Side-chain preferences at a nanobody interface with SlmA

The starting design is a nanobody that sets all three of its binding loops, CDR1, CDR2 and CDR3, against a mostly helical face of the bacterial nucleoid occlusion factor SlmA. All structures and binding outcomes described here are computed, and none has been measured. Residues are numbered sequentially along each chain, without an antibody numbering scheme.

Target sequence: MAAPGERKFQILQTLAGMLETPGGEKITTAALAARLDVSEAALYRHFASKAQMFEGLIEFIEQSVFGLINKITGSQQSGLSQAEAILSLLLGFAQKNPGMTRVLIGDALVNENDRLQARINQLHDRLEATLRQCLRIAAGNGDTRAELDTTAAGNLLLCYVIGRWHQFAKSGFRRLPAEAFTTQWALLSADLKAKV

Starting nanobody: QVQLVESGGGMVQPGGSLRLSCAASGFTFDSFLSHWVRRAPGKGPEWVSTISSFLDSISYADSVEGRFTISRDNAKNTLYLQMNSLKPEDTALYYCAKHNPEVIVSGEYYWGQGTQVTVSS

Folding the sequences together gives this model.
Amino acid sequence: MAAPGERKFQILQTLAGMLETPGGEKITTAALAARLDVSEAALYRHFASKAQMFEGLIEFIEQSVFGLINKITGSQQSGLSQAEAILSLLLGFAQKNPGMTRVLIGDALVNENDRLQARINQLHDRLEATLRQCLRIAAGNGDTRAELDTTAAGNLLLCYVIGRWHQFAKSGFRRLPAEAFTTQWALLSADLKAKV
Amino acid sequence: QVQLVESGGGMVQPGGSLRLSCAASGFTFDSFLSHWVRRAPGKGPEWVSTISSFLDSISYADSVEGRFTISRDNAKNTLYLQMNSLKPEDTALYYCAKHNPEVIVSGEYYWGQGTQVTVSS
């Protein structure tokens, strides 16, 4: 059975696929239209601007990532287990979506409307706040060192993820972000955990 | 595992109405992207309607616009298709399909088994 499709979603899928080409060429609406075998006017019947097409991609990221995060934080896992699961999800999402990784690190947004980067910055802030809250829950349950600075630790965990995303995107998608995660989490979390 | 189960099909006279349901389970969240697709006897699949919360959009094929209404109940993980003013050419096996929410470029969709709609005198 042929895959169903709304034209708006087909445009976003094609744009996301074009972002997966190493080398980082600027995406033009002419190239996008050619890839879809339609006119540029046909694109603009569905999106008022290229910025709105990128907003659609960012909305996909937000819905996917925070949908999964909400399931993790609504679970009965400890705050440390939730933080580990969120890191694993963020690395896995990037690995499955190379083009979206370029959006997440701002690489795809150079010379695009400034509001797009502002929305990504807000997404980063929300991820950081989520990780910080997981650590606060863990500290409140005695699962972390008593003196843990959860704000600093939350920022450290976010910076770790962003660094893995950058390495993935800038290596032409060859340096997989989830590679060695179990070992690296053990290193990151060694000084977070309460002594047994 | 993700599962989609359609129901609500049956036989109806021209001009009648039916409401199709698609119960979803195993999804992380179901506000993503959902479709109704139909297959008439001897024909290939035809896209009918789409609902997307992340694009804030609903769309219909020209052949059903004004007669069919797609909707969903996220609390019940259920997608609906209200079909009014049914015509014999609406006779088909109706499937729901949902995009895998983890990958945008993937053509991966989950499909139900379909529910039969027959419009005849």
């Amino acid at each position: 059975m042929a895959a169903p499709g709304e034209r708006k979603f087909q445009i976003l899928q094609t744009l996301a696929g074009m972002l997966e080409t190493p080398g980082g060429e600027k995406i033009t609406t002419a190239a996008l239209a050619a890839r879809l075998d339609v006119s540029e006017a046909a694109l603009y019947r569905h999106f008022a601007s290229k910025a709105q097409m990128f907003e659609g991609l960012i909305e996909f990221i937000e819905q996917s990532v925070f949908g999964l995060i909400n399931k993790i934080t609504g679970s009965q896992q400890s705050g440390l287990s939730q933080a580990e699961a969120i890191l694993s999800l963020l690395l896995g999402f990037a690995q499955k979506n190379p083009g979206m990784t370029r959006v997440l690190i701002g690489d795809a947004l150079v010379n695009e409307n400034d509001r797009l980067q502002a929305r990504i910055n807000q997404l980063h802030d929300r991820l950081e706040a989520t990780l910080r809250q997981c650590l606060r829950i863990a500290a409140g349950n005695g699962d972390t060192r008593a003196e843990l600075d959860t704000t600093a630790a939350g920022n450290l965990l976010l910076c770790y993820v962003i660094g893995r995303w950058h390495q993935f995107a800038k290596s032409g998608f060859r340096r997989l972000p989830a590679e060695a995660f179990t070992t690296q989490w053990a290193l990151l979390s060694a000084d977070l955990k309460a002594k047994v | 595992q993700v599962q989609l189960v359609e129901s609500g099909g049956g036989m109806v006279q021209p001009g009648g109405s039916l409401r199709l349901s698609c119960a979803a389970s195993g999804f992380t969240f179901d506000s993503f992207l959902s479709h109704w697709v139909r297959r008439a006897p001897g024909k290939g699949p035809e896209w009918v309607s789409t609902i997307s919360s992340f694009l804030d959009s609903i769309s219909y094929a020209d052949s059903v616009e004004g007669r069919f209404t797609i909707s969903r109940d996220n609390a019940k993980n259920t997608l609906y298709l209200q079909m009014n003013s049914l015509k014999p050419e609406d006779t088909a096996l109706y499937y729901c399909a949902k995009h895998n929410p983890e990958v945008i470029v993937s053509g991966e969709y989950y499909w139900g088994q379909g529910t039969q709609v027959t419009v005849s005198s």

In CDR3, Ile104 lies among the target's Leu12, Gln13, Ala16, Phe60 and Met100, while Glu102 forms a salt bridge with SlmA Lys96. CDR2 places Phe54 against SlmA Phe9, Leu12, Glu59, Phe60 and Gln63, and CDR1 reaches across to SlmA Ser64 and Leu68. Each round changes the best nanobody so far, called the baseline, and is judged against it.

Round 1 combines S31A, F32G, H99L and V103L. Phe32 rests on SlmA Phe60 and His99 on SlmA Phe9, while Ser31 and Val103 make little contact. Predicted binding is about the same, and the baseline stands. Leu99 reaches both target phenylalanines, perhaps compensating for the ring removed at position 32, although CDR3 loses backbone hydrogen bonds to SlmA Gln13 and Asn97.

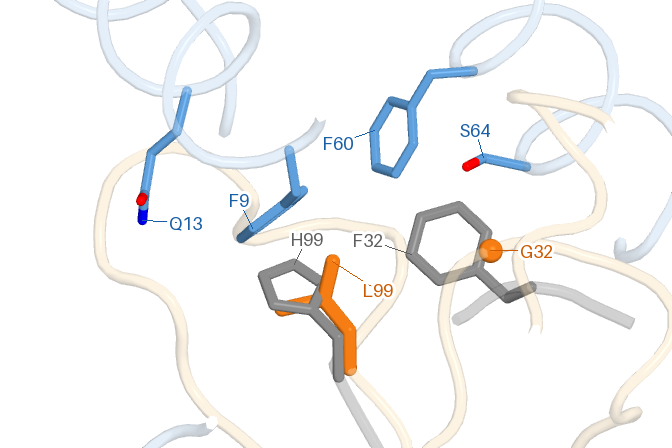
H99L and F32G near SlmA Phe9 and Phe60, with old side chains in gray, new ones in orange and target residues in blue. Each close-up shows one of several predicted models, with close polar atoms joined by dashes; some don't hold up in repeat predictions, and the text doesn't count them.

Round 2 makes I104F and V105T, changing the isoleucine in the largely hydrophobic patch and a valine that touches SlmA Ala16 and Glu20. The pair is predicted to strengthen binding and becomes the baseline. Phe104 keeps the isoleucine's contacts and adds SlmA Phe9 and Leu57, while Thr105 retains only the target's Ala16. The larger ring probably fills the patch better, though this round does not separate the changes.

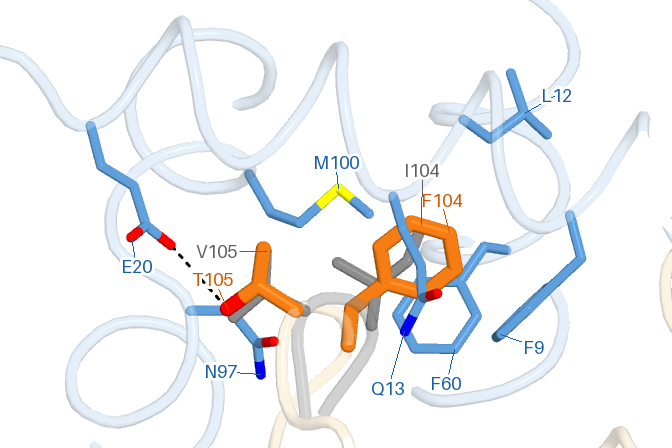
I104F and V105T with SlmA Phe9, Leu12, Glu20 and Phe60.

Round 3 applies T105P to the threonine resting on SlmA Ala16. Predicted binding is far weaker, so threonine stays. The complex cannot be modelled reliably, leaving no contacts to interpret. Proline restricts the backbone and lacks an amide hydrogen, which may distort the loop carrying Phe104.

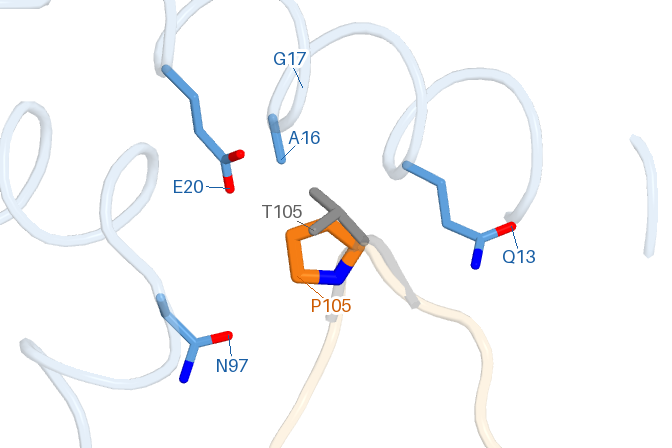
T105P with SlmA Gln13, Ala16 and Glu20.

Round 4 brings together F32P, S57Q, V103I and F104I. Beforehand, Phe32 contacts SlmA Phe60, Gln63 and Ser64, Ser57 has no regular partner, Val103 grazes SlmA Lys96 and Asn97, and Phe104 occupies the hydrophobic patch. The set is predicted to boost binding, and all four changes are carried forward. Pro32 sits against SlmA Phe9 and Phe60, Gln57 reaches SlmA Gly5 and Lys8, and Ile103 meets SlmA Lys96. The binder's Asp30 and Ser53 also gain hydrogen bonds to SlmA Gln63. This broader contact may outweigh Ile104 falling short of the target's Leu57.

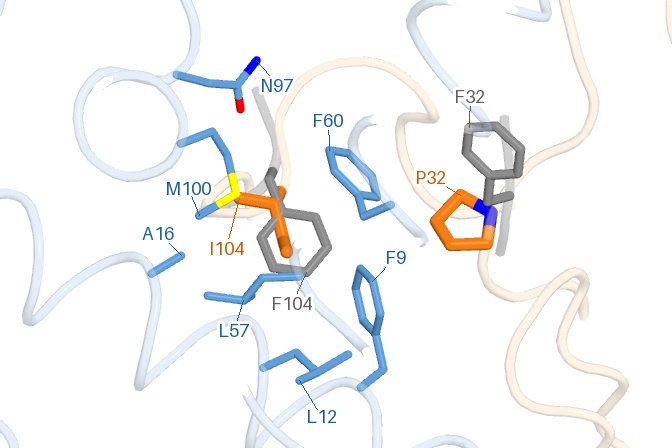
F104I and F32P with SlmA Phe9, Leu57 and Phe60.

Round 5 tries P32F, F54L, I104F and T105L. Pro32, Phe54 and Ile104 all touch SlmA Phe9 and Phe60, and Thr105 touches SlmA Ala16. Predicted binding is much weaker, and the set is dropped. Phe104 regains SlmA Leu57 and Leu105 spreads along the helix, but neither Phe32 nor Leu54 reaches SlmA Phe9, and Leu54 also loses the target's Leu12 and Gln63. Poorer coverage of this hydrophobic surface is a plausible cause, though no single change can be blamed.

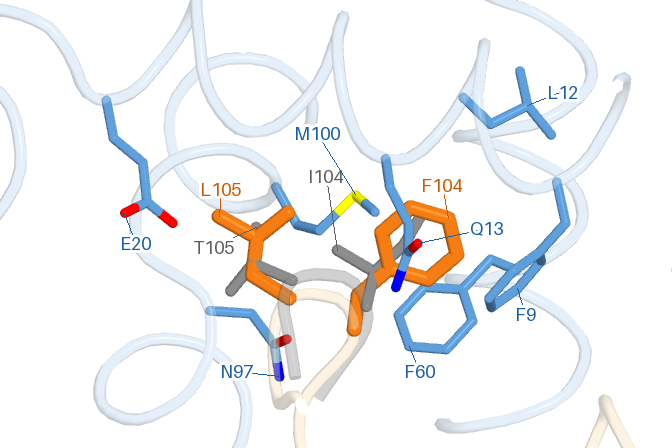
I104F and T105L with SlmA Phe9, Gln13, Glu20 and Phe60.

In round 6, I103D replaces the isoleucine lying against SlmA Lys96. The change is predicted to weaken binding and is not kept. Although an aspartate might seem a natural partner for lysine, this one lies close to SlmA Glu20. Repulsion and lost packing probably both contribute, and the neighbouring Ile104 also loses contact with SlmA Ala16.

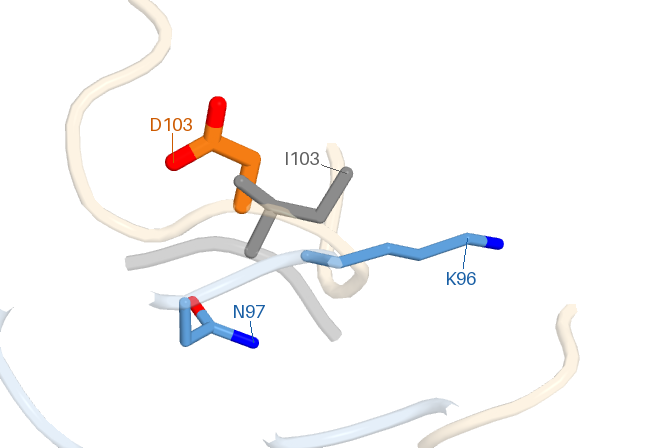
I103D beside SlmA Lys96 and Asn97.

Round 7 makes D30Y, where the aspartate's backbone hydrogen-bonds to SlmA Gln63. Predicted binding hardly moves, and the baseline is retained. Tyr30 leans on that glutamine, but the binder's Ser53 loses its hydrogen bond to it and Phe54 loses SlmA Phe60. Gains and losses appear to cancel.

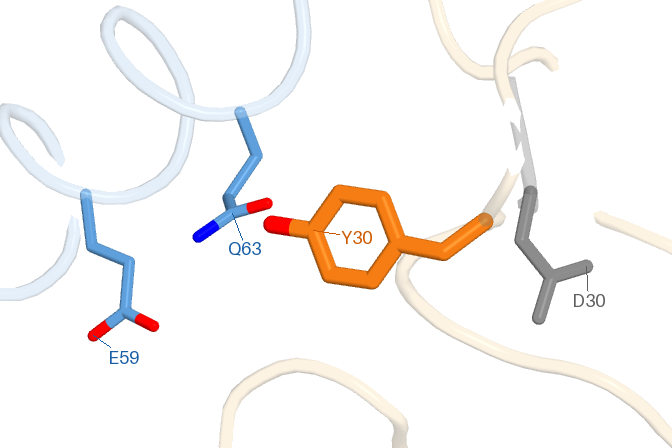
D30Y beside SlmA Glu59 and Gln63.

Round 8 introduces T28D at a threonine touching SlmA Leu68 and Lys71. With predicted binding essentially unchanged, the threonine remains. Asp28 exchanges that packing for a backbone hydrogen bond with the lysine, apparently an even trade.

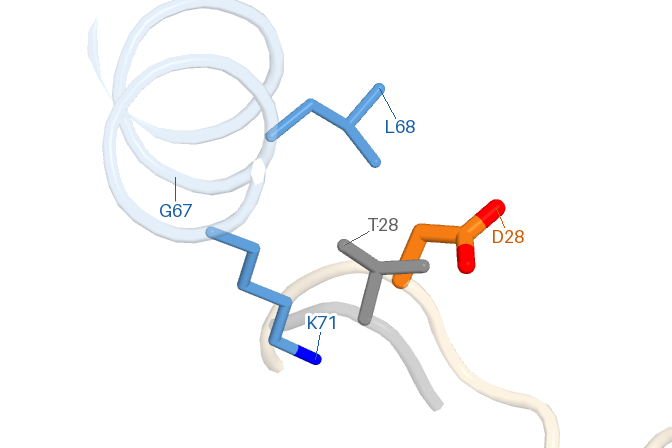
T28D with SlmA Gly67, Leu68 and Lys71.

Round 9 combines F29M, S31D, L55F and E102F. Phe29 lies on SlmA Gln63, Ser64 and Leu68, Ser31 brushes the same glutamine, Leu55 covers SlmA Lys8 and Phe9, and Glu102 pairs with SlmA Lys96. These changes are predicted to diminish binding and are discarded. Met29 and Asp31 find no lasting partner, Phe55 exchanges SlmA Phe9 for SlmA Phe47, and Phe102 reaches SlmA Leu68 but cannot form the salt bridge. Any of these losses could contribute.

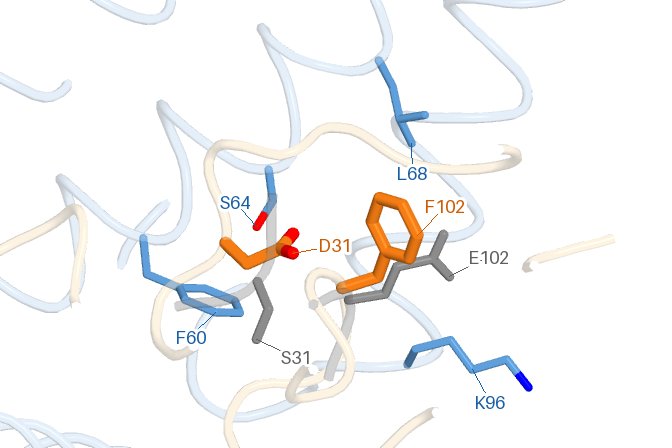
E102F and S31D with SlmA Ser64, Leu68 and Lys96.

Round 10 makes F27E, F29T, L33D and S53A. Phe27 only skims SlmA Lys71, Phe29 lies as before, Leu33 contacts SlmA Glu6 and Phe9, and Ser53 hydrogen-bonds to SlmA Gln63. Predicted binding is far weaker, and none is kept. Thr29 moves to SlmA Gly67 and Lys71, Ala53 loses the hydrogen bond, and Asp33 puts a charge against SlmA Phe9. A carboxylate on a hydrophobic ring near a glutamate is likely costly, though its share is unresolved.

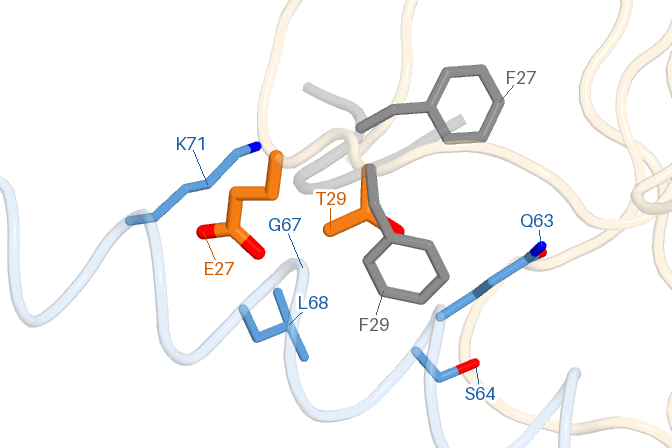
F29T and F27E with SlmA Ser64, Gly67, Leu68 and Lys71.

Round 11 tests I104F alone, with the isoleucine touching SlmA Phe9, Leu12, Gln13, Ala16, Phe60 and Met100. Predicted binding is stronger, giving a new baseline. Phe104 preserves those contacts and the backbone hydrogen bonds to SlmA Gln13 and Asn97, and extends to SlmA Leu57. Elsewhere, Phe29 gains the target's Phe93. Here the benefit belongs to one change, most likely because the ring fills the patch more completely.

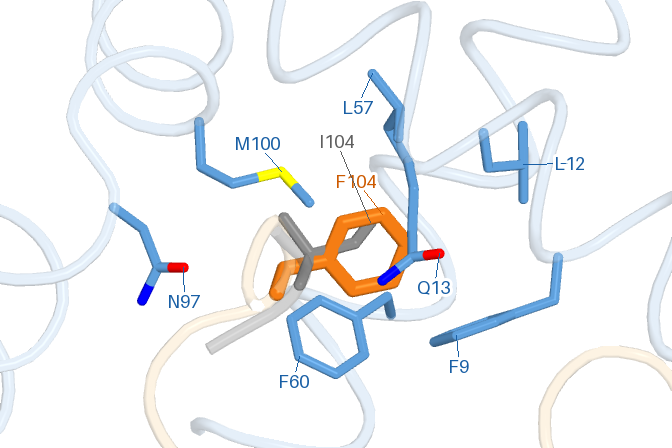
I104F among SlmA Phe9, Leu12, Leu57, Phe60 and Met100.

Round 12 combines T28M, F29Y, F54M and H99L. Thr28 grazes SlmA Leu68, Phe29 contacts SlmA Ser64, Leu68 and Phe93, Phe54 holds its starting contacts, and His99 touches SlmA Phe9 while hydrogen-bonding to SlmA Gln13. The combination is predicted to weaken binding and is set aside. Tyr29 loses SlmA Ser64 and Phe93 while gaining the target's Leu89, Met54 loses SlmA Leu12, and neither Leu99 nor Ser106 bonds to SlmA Gln13. Both packing and polar losses may matter.

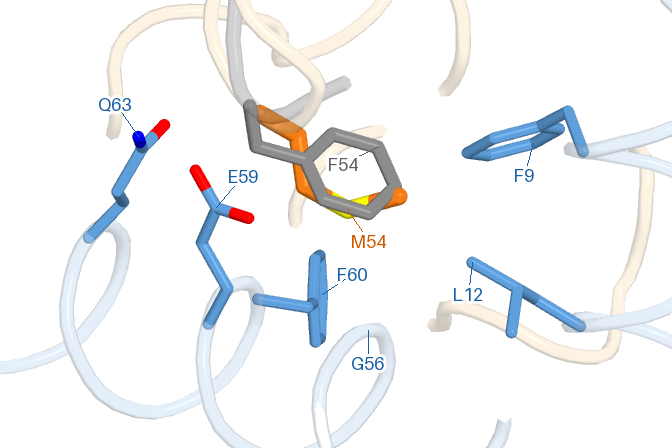
F54M with SlmA Phe9, Leu12, Phe60 and Gln63.

Round 13 returns to D30Y, with the aspartate now only brushing SlmA Lys71. Again predicted binding is level, and the baseline stays. Tyr30 settles against SlmA Gly67, a peripheral contact that seems to add little.

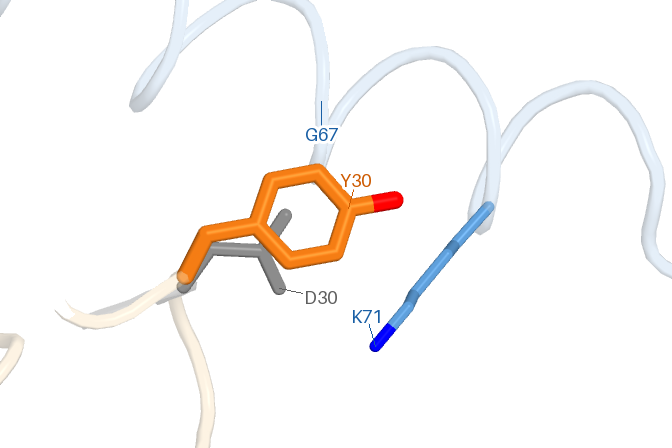
D30Y near SlmA Gly67 and Lys71.

Round 14 pairs F54M with L55M. Phe54 spans SlmA Phe9, Leu12, Glu59, Phe60 and Gln63, and Leu55 touches SlmA Lys8 and Phe9. Weaker binding is predicted, so both are rejected. Met54 no longer packs against the target's Glu59 and Gln63, and Met55 leaves SlmA Phe9. New hydrogen bonds appear, but flexible methionines probably fit this surface less well than a ring and a branched chain.

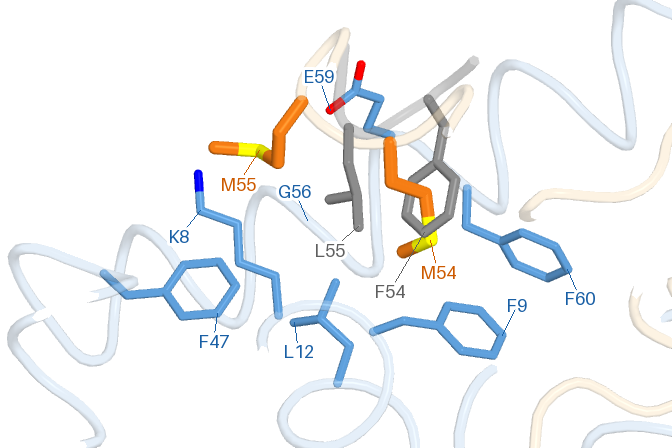
F54M and L55M with SlmA Lys8, Phe9, Glu59 and Phe60.

Round 15 makes P32F and S53L. Pro32 rests on SlmA Phe9 and Phe60, while Ser53 at this stage scarcely meets SlmA Gln63. The pair is predicted to diminish binding and is not adopted. Phe32 adds SlmA Leu12 and Leu53 reaches SlmA Phe60, but Phe54 and Leu55 both lose SlmA Phe9, and Phe54 also loses SlmA Leu12. The added bulk seems to displace neighbours that were already well seated.

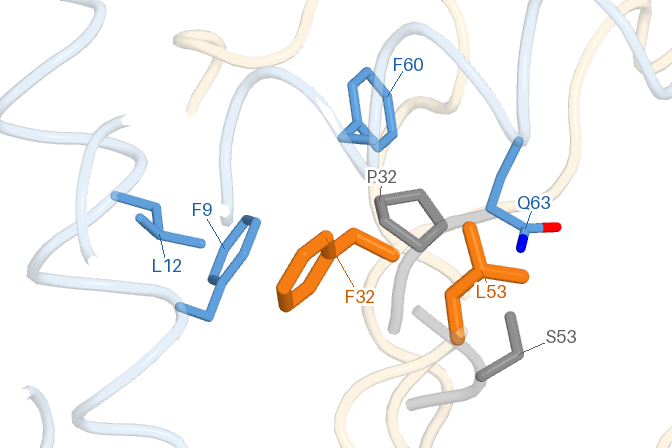
P32F and S53L with SlmA Phe9, Leu12, Phe60 and Gln63.

Round 16 introduces T28I and D30E, at residues in marginal contact with SlmA Leu68 and Lys71, respectively. Predicted binding is stronger, and both enter the baseline. Ile28 now packs against that leucine, whereas Glu30 merely grazes SlmA Gln63. The hydrophobic contact is the likelier explanation, although neither change is tested alone.

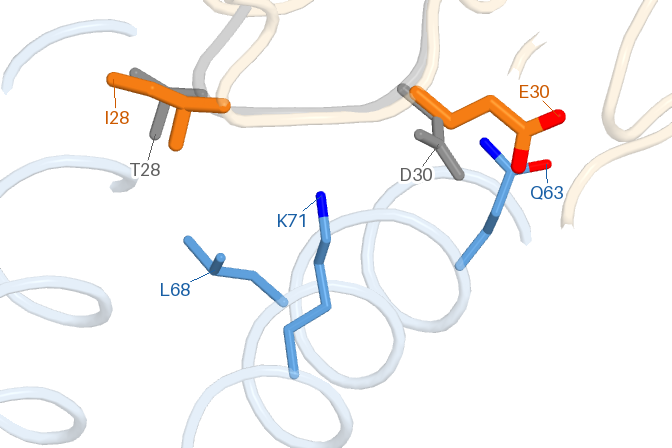
T28I and D30E with SlmA Gln63, Leu68 and Lys71.

Round 17 applies S106F to a serine that makes a backbone hydrogen bond with SlmA Gln13. This is predicted to weaken binding greatly, and serine is retained. Phe106 keeps the bond and lies against the glutamine, but the nanobody shifts on the target: Phe29 loses SlmA Leu89 and Phe93, and Pro32 loses SlmA Phe9. The original orientation probably leaves no room for the ring.

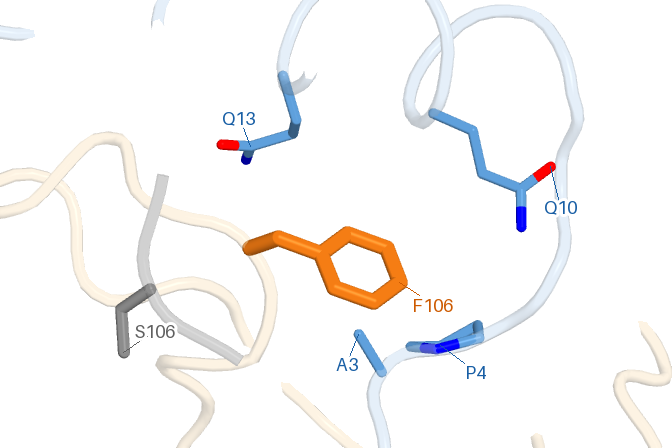
S106F with SlmA Ala3, Pro4, Gln10 and Gln13.

The best design overall is the baseline from round 16, carrying T28I, D30E, F32P, S57Q, V103I, I104F and V105T. Its predicted binding is far stronger than that of the starting design, and its interface is modelled with confidence.

Final nanobody: QVQLVESGGGMVQPGGSLRLSCAASGFIFESPLSHWVRRAPGKGPEWVSTISSFLDQISYADSVEGRFTISRDNAKNTLYLQMNSLKPEDTALYYCAKHNPEIFTSGEYYWGQGTQVTVSS

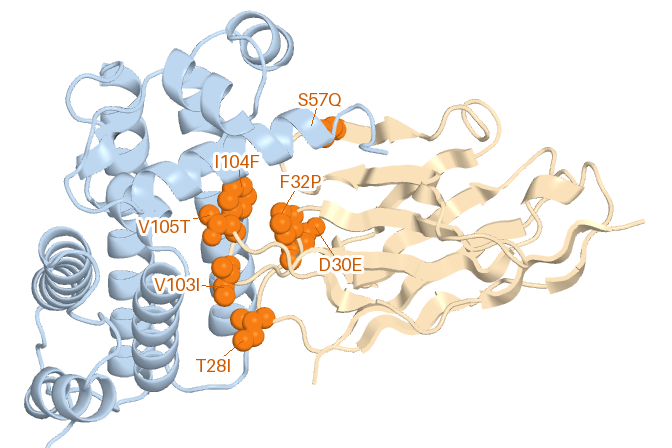
The final complex, with SlmA in pale blue, the nanobody in pale orange and side chains that differ from the start as orange spheres.

Taken together, the predictions favor a binder that closely covers the hydrophobic surface around SlmA Phe9, Leu12 and Phe60. The clearest preference is for phenylalanine at binder position 104, where it reaches SlmA Leu57. The binder's Pro32, Leu33, Phe54 and Leu55 complete this cover, and every variant replacing Phe54 has weaker predicted binding, though always alongside other changes. Hydrophobic side chains at binder positions 28 and 29 suit the adjoining patch of SlmA Leu68, Leu89 and Phe93. The favored design also sets Glu102 and an uncharged Ile103 against SlmA Lys96, and keeps the CDR3 hydrogen bonds to SlmA Gln13 and Asn97. Binder position 30 is tolerant. Single changes argue against aspartate at 103, proline at 105 and a bulky ring at 106, while grouped changes suggest, less firmly, avoiding charge at 33 and extra bulk at 32 and 53.